Design review of a minibinder against a cyanobacterial anti-sigma factor antagonist

The target was an anti-sigma factor antagonist from Cyanophyceae, and the binder was an 86-residue helical miniprotein.

Target sequence: MPPIATNSIVKVVRPSDSLNGNKINSFLKEVSEAISTETKAVLINLQDVIFMDSSGLGAIVSAFKTVCSVGVRFAICSINDQVKMLFELTGMDQVFDIFADQDEFVSKVLLS

Starting binder: SREERRRQIRLIRIGKKFVRKDPSREFRRFLRERYGDEAEEVYSYAARVFDGDEDDIDDEELEEAVRVFFRFLRYLREYLIYILLN

Predicted structure:
């Protein structure tokens, strides 16, 4: 199998620190650029994100809408407890497909 | 109870980072357009409430901060749903 970090079918976007106001535009640009005619899924890997503020959460929702609007699967993985709480408090845990890590995503989505 | 107070303090610590450090112009515009000045007043009040030190907060102030935080979250949820639908 090709490395799951980046390939022609699954694109992984892995922000390197907090998603906040000064990182939103570059994050959304990276998500948009991950979409090609061959892209079947975009996976947002949040393992490096220690904290997410309200603009970061808005950016994730905007990314979700962008990816889903073109028929591509959107998933999130590797959230910490603080991010999980924010998703639960805002109801976004009912909207997003969330996986423990990239390996779980591969096993449940690509191998099913 | 002591356990309930600890939970509320944890929520307020999240609120401090969430409200004070991150005034999204798009979110504030959404609030103003949908709810008028009342929503902007709530946002401004929330920002002031969460600028304080939660270690010095009494029970009445803590209860008010929790109410303000959940009102902010309700507005944020409405905004997030708006993004999804438009």
């Amino acid at each position: 199998m090709p490395p799951i970090a980046t390939n022609s079918i699954v694109k992984v976007v892995r922000p390197s620190d907090s998603l906040n106001g000064n990182k939103i535009n570059s994050f959304l640009k990276e998500v948009s650029e991950a979409i090609s005619t061959e892209t079947k899924a975009v996976l947002i890997n949040l393992q490096d994100v220690i904290f997410m503020d309200s603009s970061g959460l808005g950016a994730i929702v905007s990314a979700f809408k962008t990816v889903c609007s073109v028929g591509v699967r959107f998933a999130i993985c590797s959230i910490n407890d603080q991010v999980k709480m924010l998703f639960e408090l805002t109801g976004m845990d009912q909207v997003f497909d969330i996986f423990a890590d990239q390996d779980e995503f591969v096993s449940k989505v690509l191998l099913s | 109870s002591r356990e309930e107070r600890r939970r509320q303090i944890r929520l307020i610590r999240i609120g401090k980072k969430f409200v004070r450090k991150d005034p999204s112009r798009e979110f504030r515009r959404f609030l103003r357009e949908r709810y008028g000045d009342e929503a902007e007043e709530v946002y401004s009040y929330a920002a002031r409430v969460f600028d304080g030190d939660e270690d010095d907060i009494d029970d009445e102030e803590l209860e008010e901060a929790v109410r303000v935080f959940f009102r902010f979250l309700r507005y944020l949820r409405e905004y997030l749903i708006y993004i999804l639908l438009n």

The site on the target was mostly helical and hydrophobic, including L57, V61, F64, M85, L86, L89 and M92. The target's F51, D53 and S54 lay at one edge and its K65 at another. The binder faced it with helices 1 and 4 and the loop after helix 1. Below, residues belong to the binder unless assigned to the target. All structures and outcomes were computed rather than measured, and real binding may differ.

Round 1 tried F18→Q/L84→R, a variant predicted to bind less tightly than the starting design. In helix 1, F18 had rested against the target's D53, S54 and L86, and glutamine kept much of that contact while hydrogen bonding to the backbone of target M52 and S54. In helix 4, R84 stayed against target V61 but exchanged target F64 for V95. The new hydrogen bonds apparently did not make up for the lost hydrophobic side chains, though neither mutation was isolated.

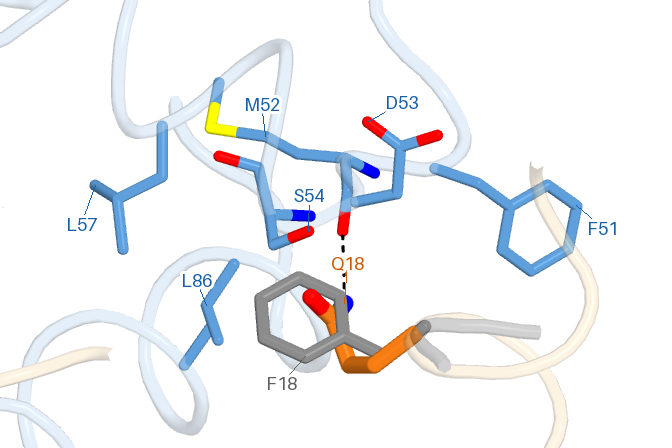
F18→Q near target M52, D53, S54 and L86, with the old side chain gray, the new one orange and target residues blue. The close-ups each come from a single predicted structure, whose polar contacts are dashed; the text counts only contacts that most of the models share.

In round 2, N86→Q left the predicted hold on the target about as it was, and was not kept. Both versions of this terminal residue bonded to target K65 through their backbone, which probably made side-chain length unimportant.

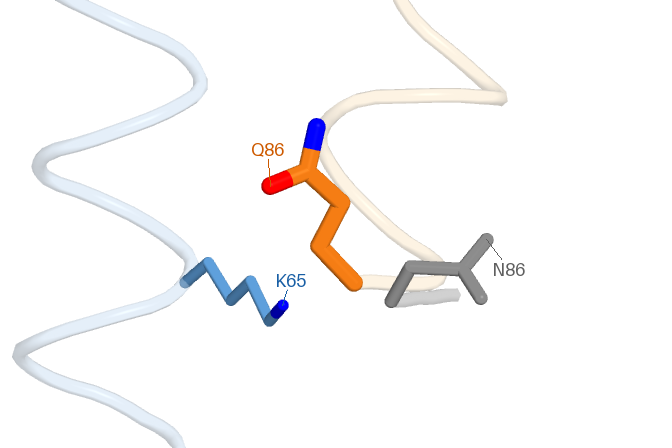
N86→Q beside target K65.

Round 3 brought F72→K/R77→Q, which was highly detrimental to modelled binding. In helix 4, F72 had only grazed target S54, while R77 had leaned on target T90. The variant could not be placed reliably, so lost packing on the target and a disturbed binder fold both remained possible causes.

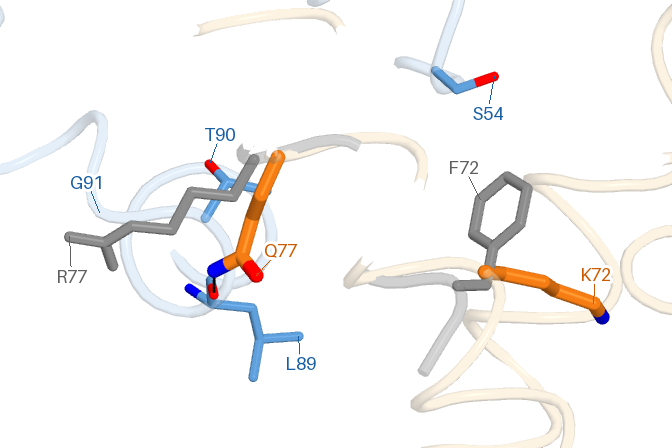
R77→Q and F72→K with target S54, L89, T90 and G91.

The F18→W variant of round 4 was expected to bind about as tightly as the best design so far, still the starting one, and was set aside. Tryptophan kept contact with target D53 and L86 and traded target S54 for F51, suggesting room for a larger aromatic ring but no net reward.

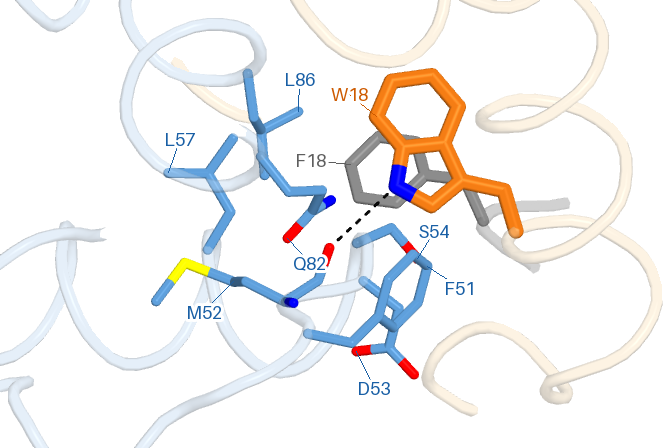
F18→W among target F51, D53, S54 and L86.

In round 5, F18→Y/L84→F loosened the predicted hold. It added a hydroxyl to the ring against target L86 and put a bulkier residue where leucine had met target V61 and F64. No dependable bound structure emerged to show which was less well tolerated.

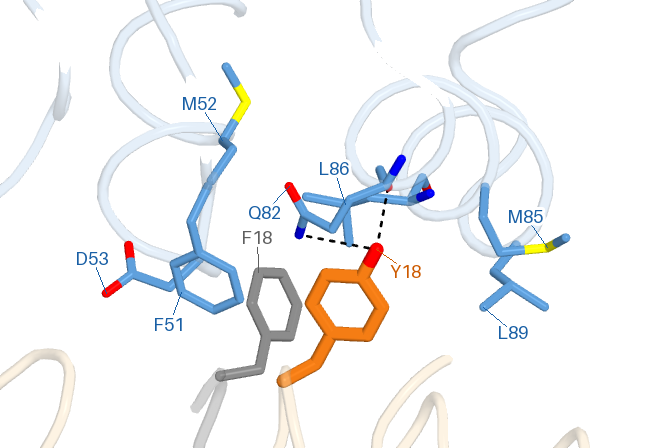
F18→Y with target F51, D53, M85 and L86.

Round 6, R10→Y/L80→T, was detrimental to computed binding and left the binder's position uncertain. R10 in helix 1 had touched target M85, while L80 in helix 4 had nestled among target L57, V61, T90 and M92. A short, polar threonine would plausibly fill that patch poorly, but the tyrosine may also have contributed.

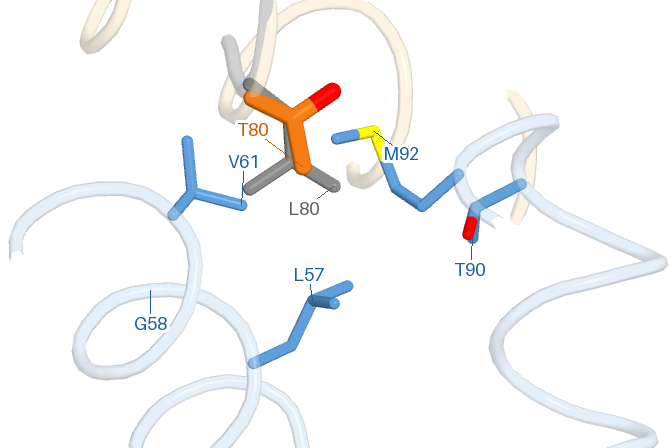
L80→T facing target L57, V61, T90 and M92.

Taken alone, I83→W in round 7 was predicted to make binding far weaker. Near the end of helix 4, I83 had fitted against target V61 and S62, with its backbone bonded to target K65. Tryptophan may have been too large for this close approach, although there was no trustworthy complex to confirm it.

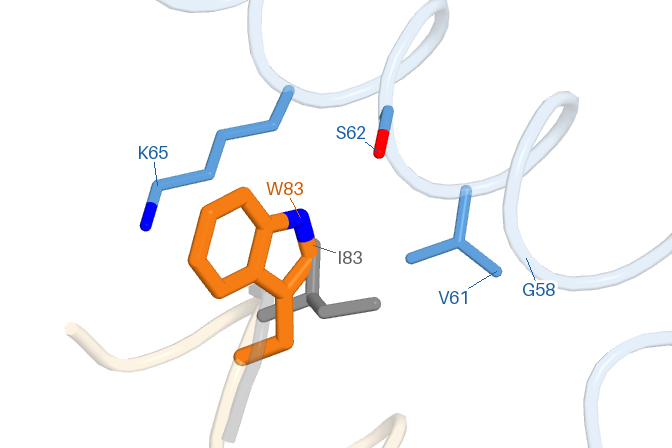
I83→W near target G58, V61, S62 and K65.

In round 8, I14→V/Y79→W tightened the predicted hold, and the variant became the best design so far. The smaller V14 in helix 1 retained contact with target M85. In helix 4, Y79 had lacked a steady partner, whereas W79 lay against target G58, and L76 lost contact with target S54. Glycine leaves a flat spot on a helix that a broad ring can cover, but the gain could only be assigned to the pair.

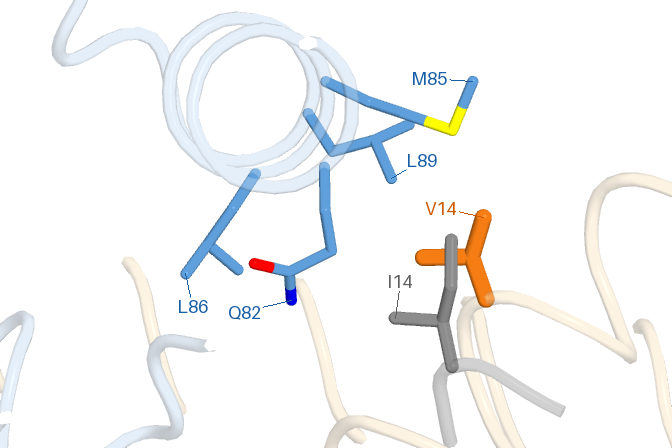
I14→V beside target Q82, M85, L86 and L89.

Round 9, P23→K, was beneficial for modelled binding and was carried forward. In the loop after helix 1, proline had brushed target S54, and lysine brushed target D53 instead. D22 took up the hydrogen bonds to target S54 also seen in the starting design, while S24 lost a backbone bond to that serine. A more flexible loop or a positive charge near the target's aspartate could have helped.

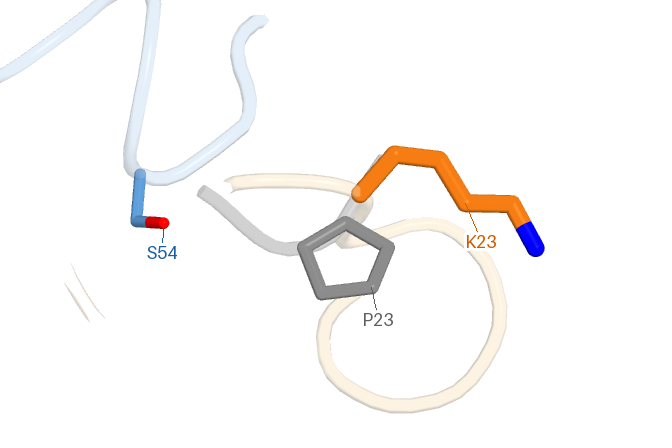
P23→K near target S54.

The K17→E variant of round 10 was expected to bind more tightly than the best design so far, and replaced it. In helix 1, lysine had scarcely reached target F51, whereas glutamate settled against it. That packing may explain the gain, though the charge reversal could also have mattered within this strongly basic helix.

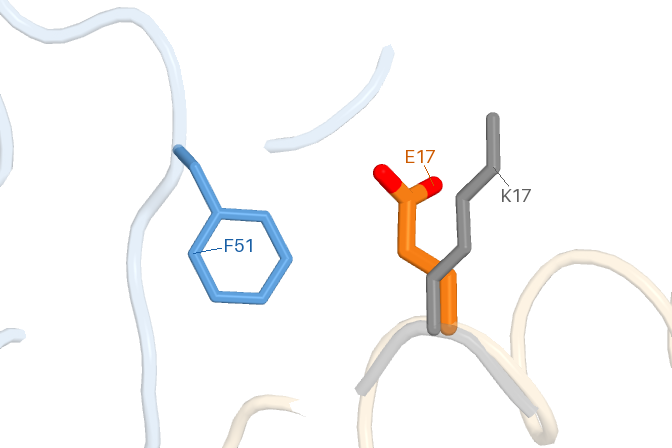
K17→E beside target F51.

In round 11, F27→M/L84→K left the computed hold far looser, with no convincing bound arrangement. F27 in helix 2 had rested on target S54, and L84 on target V61 and F64. Lysine seemed a poor match for that hydrophobic pair, but its effect could not be separated from the methionine's.

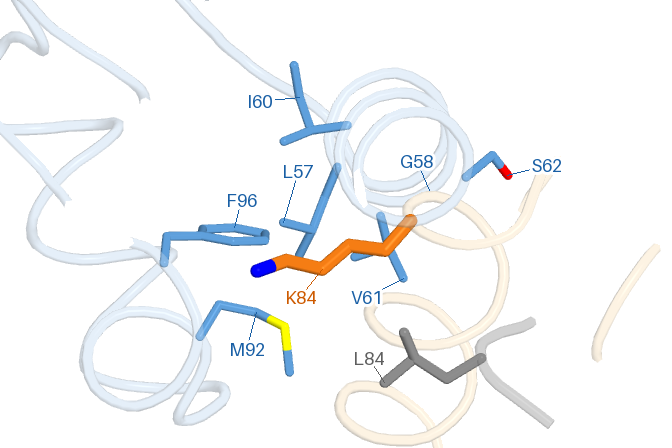
L84→K, with the variant laid onto the earlier design's pose, near target L57, V61, S62 and M92.

Round 12, L76→Y/I83→L, was severely detrimental to predicted binding. By then L76 lay against target S54, L57 and T90, and I83 against target G58, V61 and S62. The new contacts were unresolved, but extra bulk at one position or altered branching at the other may have kept helix 4 from seating.

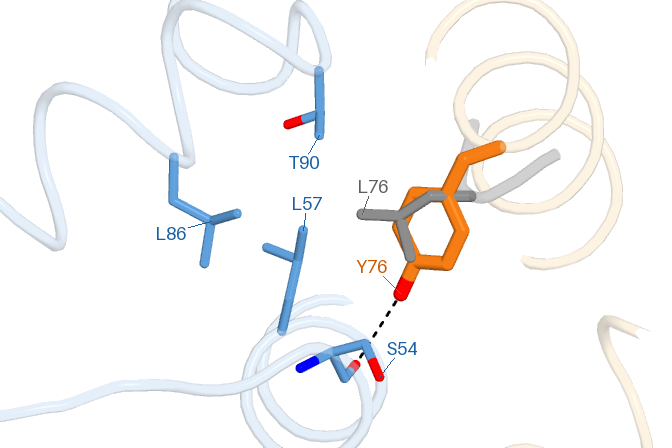
L76→Y among target S54, L57, L86 and T90.

The D22→R variant of round 13 was predicted to bind far less tightly than the best design so far, and could not be placed with confidence. D22 sat close to the like-charged target D53, so a positive residue might have looked attractive. However, the aspartate also hydrogen bonded to the backbone and side chain of target S54, and that short-range fit probably outweighed any repulsion.

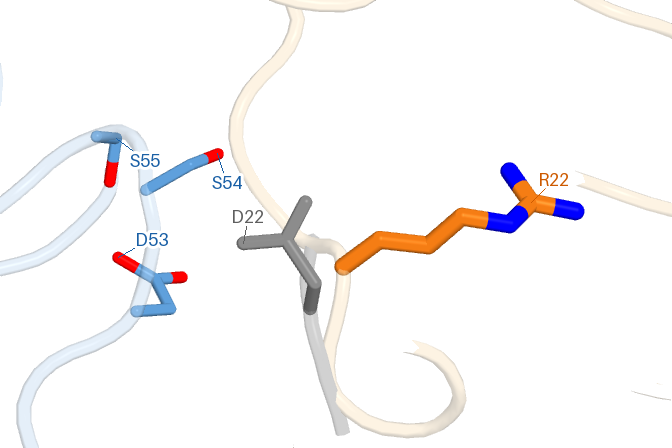
D22→R, with the variant laid onto the earlier design's pose, beside target D53, S54 and S55.

In round 14, L73→M left the modelled hold essentially unchanged and was not adopted. From helix 4, methionine kept leucine's contact with target L89 and also reached target L86, but L11 parted from target L89. The changes may have cancelled out.

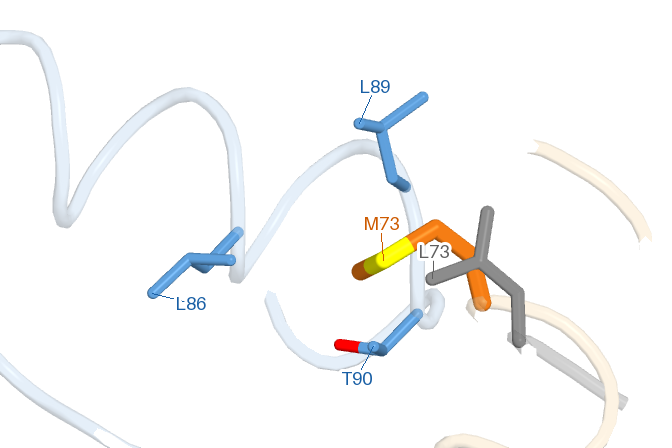
L73→M facing target L86, L89 and T90.

Round 15, F18→E, was strongly detrimental to predicted binding. Glutamate hydrogen bonded to target S54 but gave up the ring's contacts with target D53 and L86. V14 also left target M85, and K21 left target F51. Although D22 was no longer near target D53, neither that relief nor the new bonds appeared to compensate for the lost packing.

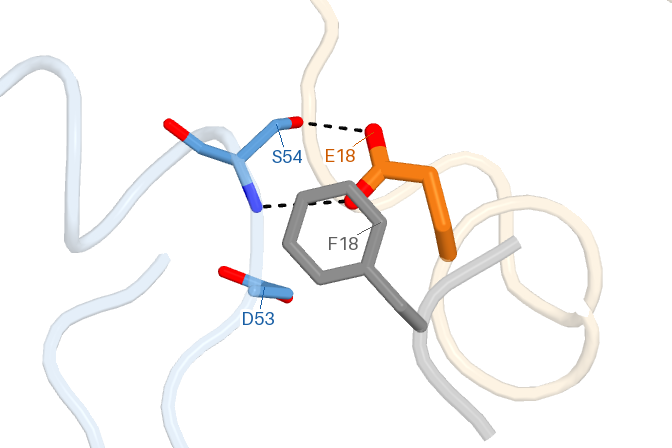
F18→E, with the old binder laid onto the new pose, near target D53 and S54.

The G15→V variant of round 16 was expected to bind more tightly than the best design so far, and was kept. Glycine had made no steady contact, and valine only skimmed target L89. Neighbouring V14 gained contact with target L86, while F69's packing on target L89 and R77's hydrogen bond to that residue's backbone were lost. These contacts did not clearly explain the gain, though replacing glycine may have steadied helix 1.

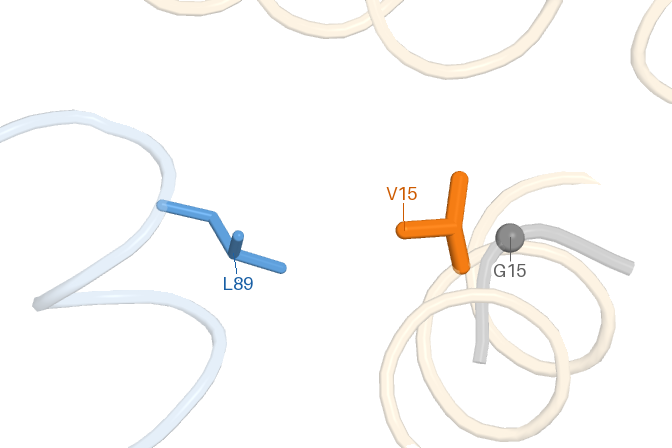
G15→V beside target L89.

The best design overall carried I14→V/G15→V/K17→E/P23→K/Y79→W. It had a confidently modelled interface and was predicted to bind far better than the start.

Final binder: SREERRRQIRLIRVVKEFVRKDKSREFRRFLRERYGDEAEEVYSYAARVFDGDEDDIDDEELEEAVRVFFRFLRYLREWLIYILLN

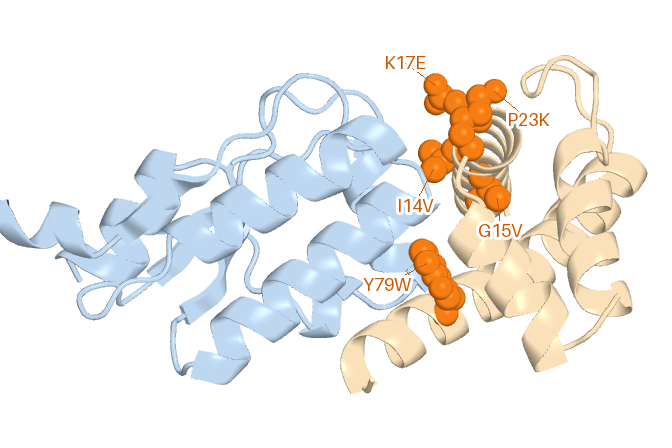
The whole final complex, with the target pale blue, the binder pale orange and side chains that differ from the start as orange spheres.

The predictions favored an aliphatic face on helix 4, with L73, L76, L80, I83 and L84 covering the target from its L89 and T90 across to its V61 and F64. R77 bonded to the backbone of target T90, and the binder's C-terminal backbone met target K65. Methionine was tolerated at 73, but tryptophan at 83 was not. Polar or bulkier replacements at 76, 80 and 84, and glutamine at 77, also looked worth avoiding, although they were tested only in pairs.

On helix 1, the predictions favored phenylalanine or tryptophan at 18 over target L86, valine at 14 and 15, and glutamate at 17 against target F51. V14 was supported only together with W79, which was not among the final contacts. In the loop they favored lysine over proline at 23 and aspartate at 22 bonded to target S54. They argued against trading the ring at 18 for hydrogen bonds, and against reversing the charge of D22 merely because target D53 was near.